# Editing a nanobody against GroES

GroES is the bacterial co-chaperonin that caps the GroEL protein-folding chamber. The site of interest combines its N-terminal strand, a hydrophobic patch and several charged residues.

Target sequence: MEKTNVKPLGDNVLVEPQEAKKKTEQGIYLPDDASGETPQEGKIIAIGDSKEIKVKKGQTVIFKRYGGTDIKINDKKYIILKNEDILAIVE

Starting nanobody: QLQLVESGGGLVQAGGSMRLSCAASGFTDDYEMGWHRQAPGKQRELVAKIRGGSTYYDDSVKGRFTISRDNTKNTVYLQMNSLKVEDTAVYYCAALVEEGNGLSAYWGQGTQVTVSS

Here is the predicted structure of the unmutated complex.
């Protein structure tokens, strides 16, 4: 049995970007933002050990689209971001 | 700890069907499960995955393979129909689990699927 574990270090966080786009019950389509100018949403999967990090595992955040390093784990995209690139928490 | 055990592999003729099972233990939350395969001399590739009600299939298997999950039995299935020789590979069950302060990928031992012409 193989196991791979990924933990962010320092002031980094591990984010799962929002993948799903769905029409609302009223038929409004929410397209992909291919322009790259709109901030991206994602779920915090893990956080580093810096005391400056104020977000928590499980929260949905808005972050700078170009502010991270993409990685793949089991063919699924995740982003390693610095805390400073997180713009807001979505409640 | 999380344990993944595959079963159901073997020899099958082209055009036939086979169902793989992955029994999992230690699962506590919503997590992603999937099947990957590795043919000789090739890299391991994603075949299908499931999380909650959402599924994904590689284009090479769409319409032929179906992934499903029985939450009451902690088991994920891969139904493989209309099998082709190109489907010959070791099939691995995999899980993506949030644990500790990180993300872990777990892999089973693999089960051989051989499709003969």
């Amino acid at each position: 049995m193989e196991k791979t574990n990924v933990k962010p270090l320092g002031d980094n966080v591990l984010v799962e970007p929002q993948e799903a786009k769905k029409k609302t019950e009223q038929g409004i389509y929410l397209p992909d933002d291919a322009s790259g100018e709109t901030p991206q949403e994602g779920k915090i999967i893990a956080i580093g050990d810096s005391k400056e990090i104020k977000v928590k595992k499980g929260q949905t955040v808005i972050f700078k689209r170009y502010g991270g390093t993409d990685i793949k784990i089991n063919d699924k995209k995740y982003i390693i971001l610095k805390n400073e690139d997180i713009l807001a928490i979505v409640e | 700890q999380l344990q993944l055990v595959e079963s159901g592999g073997g020899l099958v003729q082209a055009g036939g069907s086979m169902r793989l099972s992955c029994a999992a233990s230690g699962f506590t939350d919503d997590y992603e499960m999937g099947w990957h395969r590795q043919a000789p001399g090739k890299q391991r590739e994603l075949v299908a995955k499931i999380r909650g009600g959402s599924t994904y299939y590689d284009d090479s298997v769409k319409g032929r393979f179906t992934i499903s999950r029985d939450n009451t039995k902690n088991t994920v299935y891969l139904q493989m129909n209309s099998l082709k020789v190109e489907d010959t590979a070791v099939y691995y069950c995999a899980a993506l689990v949030e644990e500790g302060n990180g993300l872990s990928a777990y892999w089973g031992q693999g089960t051989q699927v051989t499709v003969s012409s």

All structures and binding outcomes here are computed predictions, not measurements. Numbering runs sequentially along each chain, without an antibody scheme. Each mutant is made from, and compared with, the best nanobody so far, called the working design.

## Lys49 to Val and Glu98 to His

Do these edits tighten or loosen binding?

Result: They loosen it, by prediction. Glu98 in CDR3 forms a salt bridge with target Lys43 and rests against Ile45, while Lys49 in CDR2 only grazes GroES. The mutant has no reliable pose. The lost acid is the likelier cause, though neither edit is isolated.

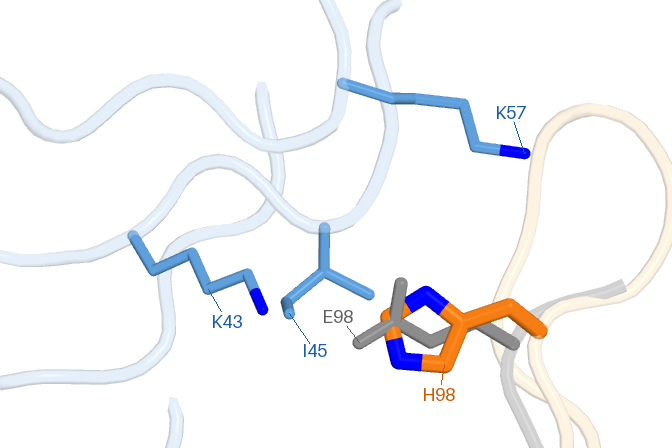
Glu98 to His, with the old side chain gray, the new one orange, and target Lys43, Ile45 and Lys57 blue. Only one of the repeated predictions is pictured each time, with dashes for its possible hydrogen bonds; the discussion ignores those that don't recur across predictions.

## Ala105 to His

Is this version a better binder than the working design?

Result: No, it is predicted to be poorer. Ala105 in CDR3 pairs its backbone with target Thr4. A bulky ring may disturb that pairing, but the mutant's placement is too uncertain to tell.

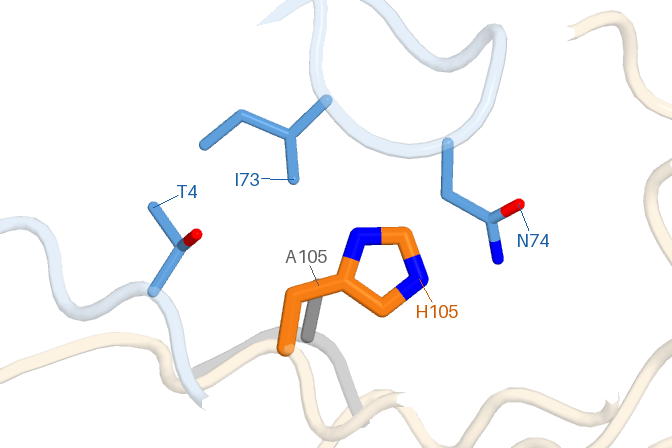
Ala105 to His beside target Thr4, Ile73 and Asn74.

## Glu98 to Arg

Does this mutant gain or lose affinity?

Result: It loses predicted affinity. No convincing complex emerges, but reversing the charge plausibly turns attraction to target Lys43 into repulsion.

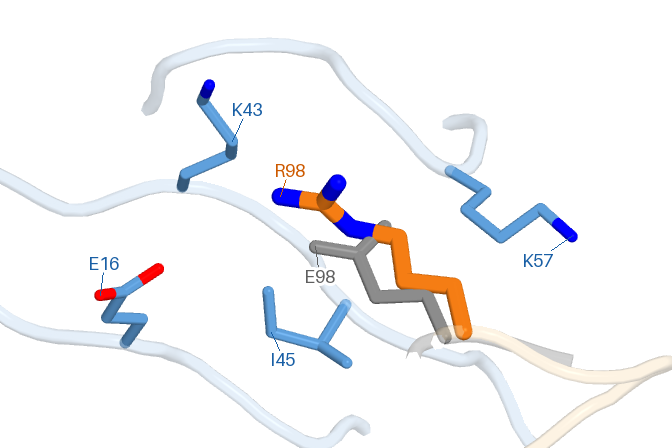
Glu98 to Arg among target Glu16, Lys43, Ile45 and Lys57.

## Arg51 to His and Tyr106 to Arg

With this pair, is binding tightened or loosened?

Result: Greatly loosened, in the model. Arg51 in CDR2 forms a salt bridge with target Glu16. Tyr106 in CDR3 lies against target Met1 and Lys3, hydrogen-bonding to the latter. The mutant cannot be placed reliably, but histidine may forfeit the bridge, and arginine may repel the lysine.

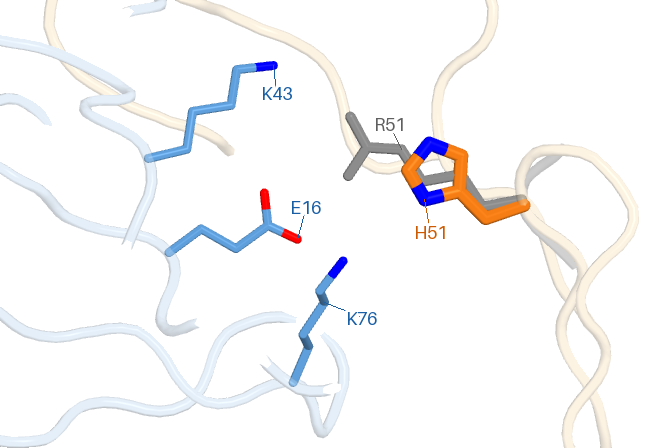
Arg51 to His, overlaid on the earlier pose, near target Glu16, Lys43 and Lys76.

## Ala105 to Glu

Does glutamate here make a better binder?

Result: No, the two are predicted to be on par. Glu105 keeps the backbone bond to target Thr4, touches Thr4 and Ile73, and hydrogen-bonds to Asn74. These extra contacts bring no clear benefit, so alanine stays.

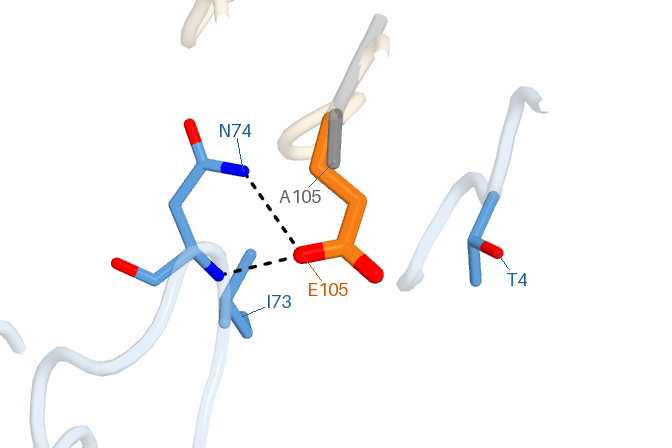
Ala105 to Glu beside target Thr4, Ile73 and Asn74.

## Glu98 to Asn

Is affinity gained or lost with asparagine?

Result: Computed affinity is lost. Asparagine is polar but neutral, so it cannot sustain the salt bridge to target Lys43. The pose is uncertain, but polarity alone seems insufficient.

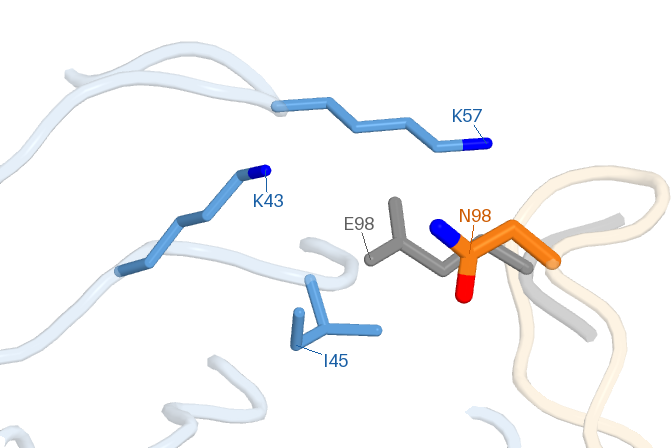
Glu98 to Asn near target Lys43, Ile45 and Lys57.

## Arg51 to Gln and Tyr106 to His

Does this combination tighten or loosen binding?

Result: It loosens modelled binding. Glutamine lacks the charge that pairs with target Glu16, and histidine offers Met1 and Lys3 on GroES a smaller ring. Either could matter, and there is no dependable structure to consult.

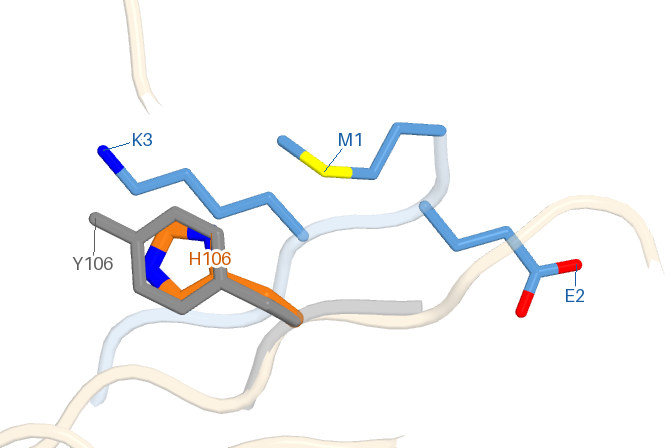
Tyr106 to His beside target Met1, Glu2 and Lys3.

## Glu98 to Tyr and Ser104 to Arg

Is this mutant the better binder?

Result: No, it is predicted to be far poorer. The edits remove the side chains that bond to target Lys43 and Asn5, and no trustworthy pose remains. Making CDR3 more positive beside several target lysines may compound the loss.

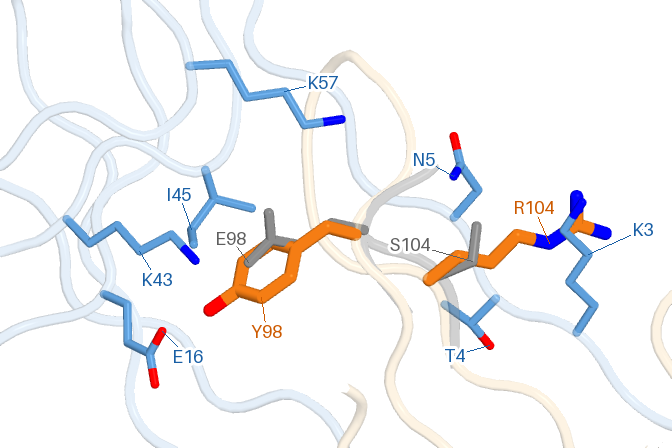
Glu98 to Tyr and Ser104 to Arg, overlaid on the earlier pose, near target Lys3, Asn5 and Lys43.

## Leu96 to Tyr and Leu103 to Asn

Does replacing both leucines raise or lower affinity?

Result: Predicted affinity falls sharply. Leu96 contacts target Ile73, Asn74 and Lys76, while Leu103 nestles among target Leu14, Ile45, Ile73 and Tyr78. Polar asparagine probably suits that greasy patch badly, and tyrosine may crowd its edge, though the mutant's pose is unresolved.

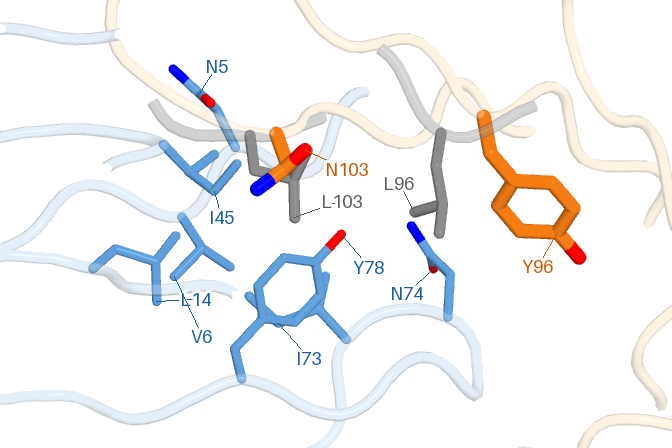
Leu96 to Tyr and Leu103 to Asn near target Leu14, Ile45, Ile73 and Tyr78.

## Ser104 to Ile

With isoleucine, is binding tighter or looser?

Result: Looser, according to the prediction. Ser104 hydrogen-bonds to target Asn5, which an isoleucine side chain cannot do. That is a plausible cause, although the mutant has no settled placement.

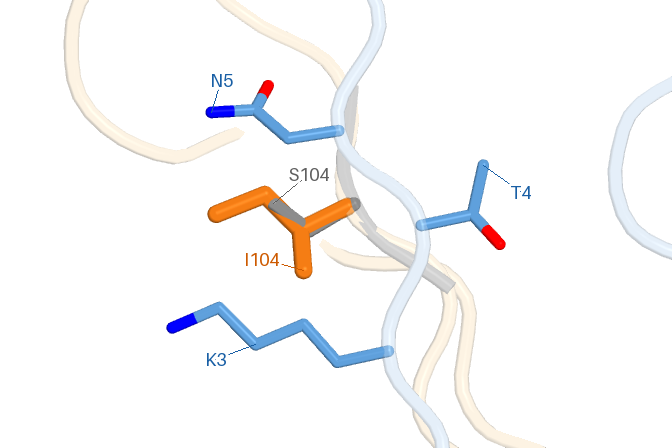
Ser104 to Ile beside target Lys3, Thr4 and Asn5.

## Gly102 to Ser

Is the serine version a better binder?

Result: Yes, it is predicted to be better. Gly102 in CDR3 only brushes GroES, whereas serine hydrogen-bonds to target Asn5 and leans on Lys7. Binder Asn101 also settles against target Ala46 and Ile47, suggesting a better-seated loop. Ser102 joins the working design.

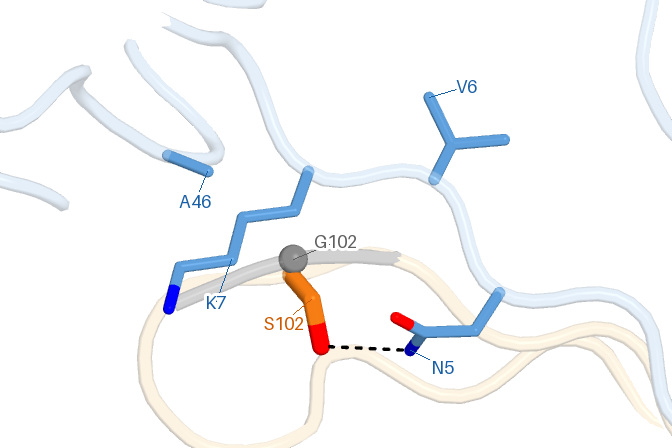
Gly102 to Ser near target Asn5, Val6, Lys7 and Ala46.

## Tyr31 to Asp

Does this CDR1 mutant gain or lose affinity?

Result: It gains predicted affinity. Neither residue touches GroES consistently, so direct contacts do not explain why. Elsewhere, the backbone of binder Ala95 gains a hydrogen bond to target Asn74, and binder Trp107 loses its packing against target Glu2. Asp31 is kept.

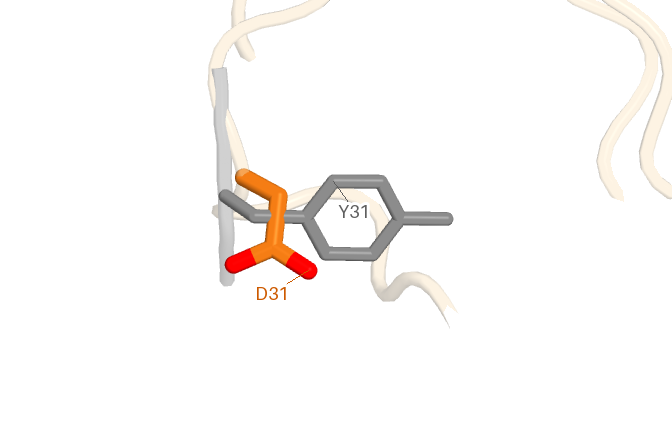
Tyr31 to Asp, with no target residue close enough to draw.

## Gly100 to Tyr and Tyr106 to Glu

Do these edits strengthen or weaken binding?

Result: They weaken it, in the model. Position 100 retains its backbone bond to target Lys57. Glu106 forms a salt bridge with target Lys3, but both it and binder Leu4 lose touch with target Met1. That packing may be worth more than the bridge, though Tyr100 could also be responsible.

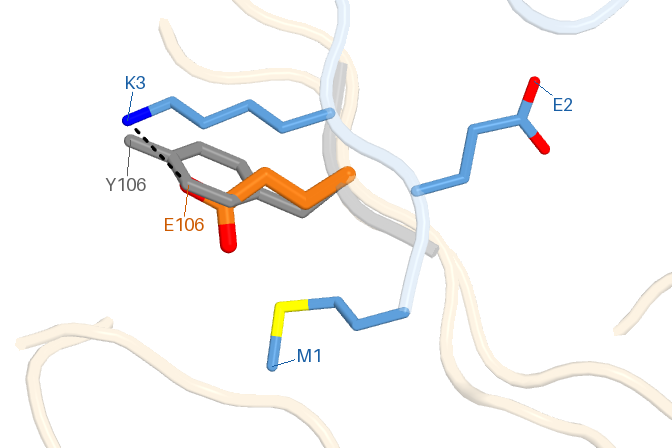
Tyr106 to Glu beside target Met1, Glu2 and Lys3.

## Glu98 to Asp

Does the shorter acid make a better binder?

Result: No, predicted binding is about equal. Asp98 gives up target Lys43 and Ile45 for a salt bridge with Lys57. With two lysines available, charge seems to matter more than reach. Glu98 stays.

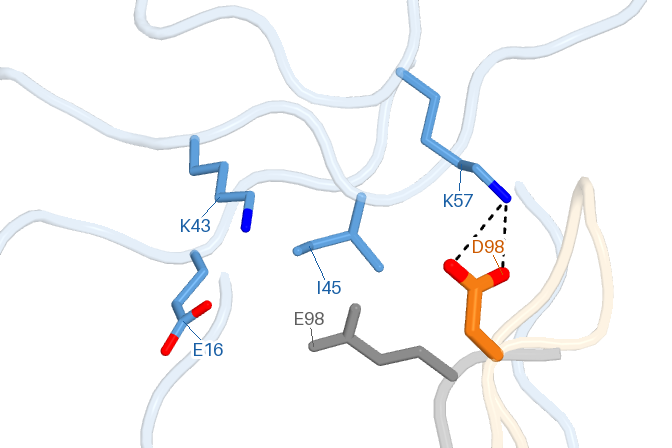
Glu98 to Asp among target Glu16, Lys43, Ile45 and Lys57.

## Glu32 to Pro

Is affinity gained or lost with proline in CDR1?

Result: Computed affinity is gained. Proline replaces a salt bridge to target Lys76 with simple packing. Binder Arg51 recovers its original bridge to target Glu16, while Leu103 slips off target Ile73. A stiffer loop may help, though the contacts cannot establish that. Pro32 is carried forward.

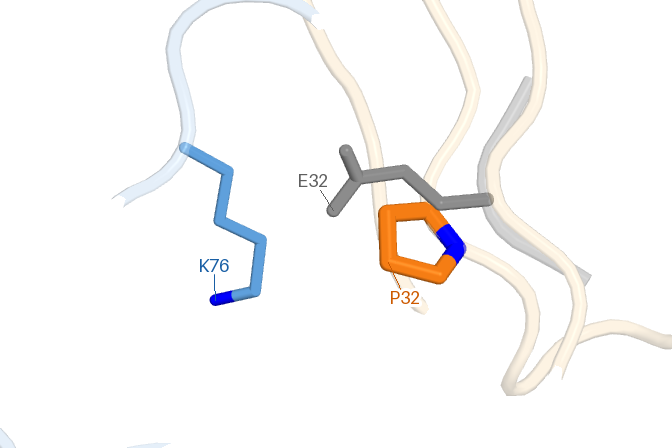
Glu32 to Pro beside target Lys76.

## Val97 to Ala and Ala105 to Gly

With two smaller residues, is binding tightened or loosened?

Result: Tightened, by prediction. Position 97 has no lasting target contact either way, and Gly105 preserves the backbone bond to target Thr4. Binder Leu103 regains target Ile73, and the Tyr106 backbone bonds to target Asn74. Together the edits may let CDR3 sit more snugly, and both are kept.

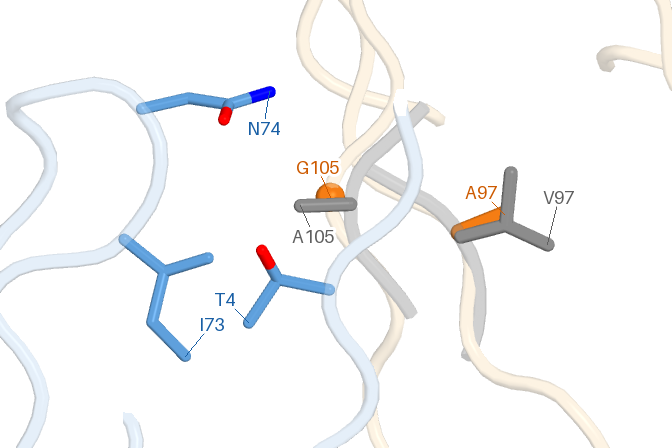
Val97 to Ala and Ala105 to Gly with target Thr4, Ile73 and Asn74.

## Arg51 to Lys and Leu96 to Phe

Is this version a better binder than the working design?

Result: No, it is predicted to be much poorer. Phe96 touches the same target residues as leucine, but Lys51 loses the bridge to target Glu16 while staying near the positive Lys43. Binder Glu98 loses its bridge too, and Ala95 its bond to target Asn74. Either edit could be disrupting this polar network.

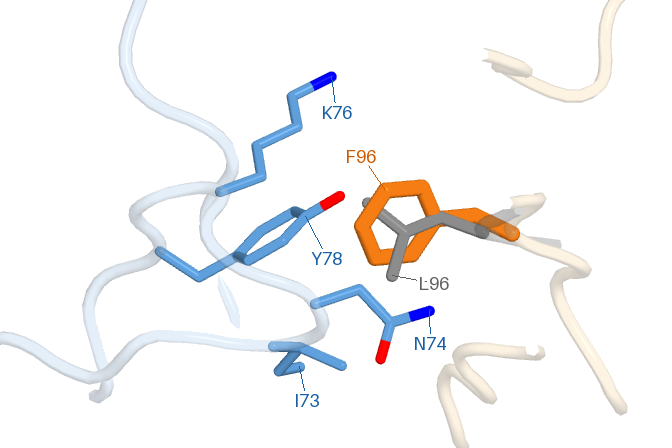
Leu96 to Phe against target Ile73, Asn74, Lys76 and Tyr78.

## Ser102 to Trp and Tyr106 to Arg

Does this pair gain or lose affinity?

Result: It loses a great deal of predicted affinity. Tryptophan may be too large for serine's place by target Asn5 and Lys7, and arginine brings positive charge toward target Lys3. With no credible pose, both explanations are tentative.

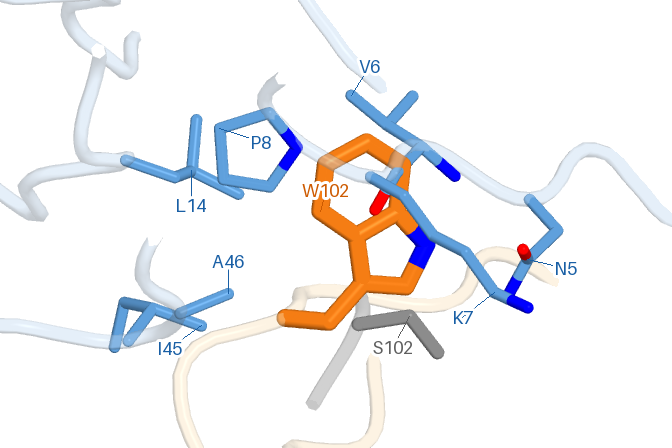
Ser102 to Trp, overlaid on the earlier pose, near target Asn5, Val6, Lys7 and Pro8.

## The final design

The best design carries Tyr31 to Asp, Glu32 to Pro, Val97 to Ala, Gly102 to Ser and Ala105 to Gly. It is predicted to bind far better than the starting nanobody, with moderate confidence in the modelled interface.

Final sequence: QLQLVESGGGLVQAGGSMRLSCAASGFTDDDPMGWHRQAPGKQRELVAKIRGGSTYYDDSVKGRFTISRDNTKNTVYLQMNSLKVEDTAVYYCAALAEEGNSLSGYWGQGTQVTVSS

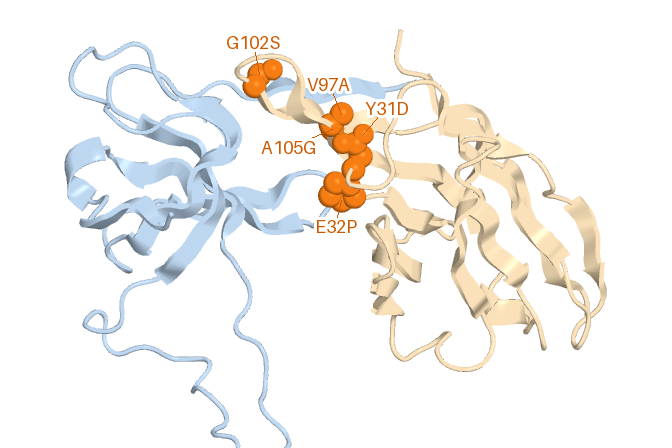
The final complex, with GroES pale blue, the nanobody pale orange and the changed side chains as orange spheres.

## What GroES wants from a binder

The predictions favor a binder that pairs its backbone at 103, 105 and 107 with target Val6, Thr4 and Glu2, and sets leucines at 96 and 103 against the hydrophobic patch. Around that core, they favor an acid at 98 for target Lys43 or Lys57, arginine at 51 for target Glu16, serines at 102 and 104 for target Asn5, and tyrosine at 106 against target Met1 and Lys3. Asp31, Pro32 and the Ala97 and Gly105 pair also help. The preferences at 51, 96, 97, 103 and 106 rest only on paired edits.

They disfavor a neutral or positive residue at 98, isoleucine at 104 and histidine at 105. Extra contacts alone are no guarantee of better predicted binding.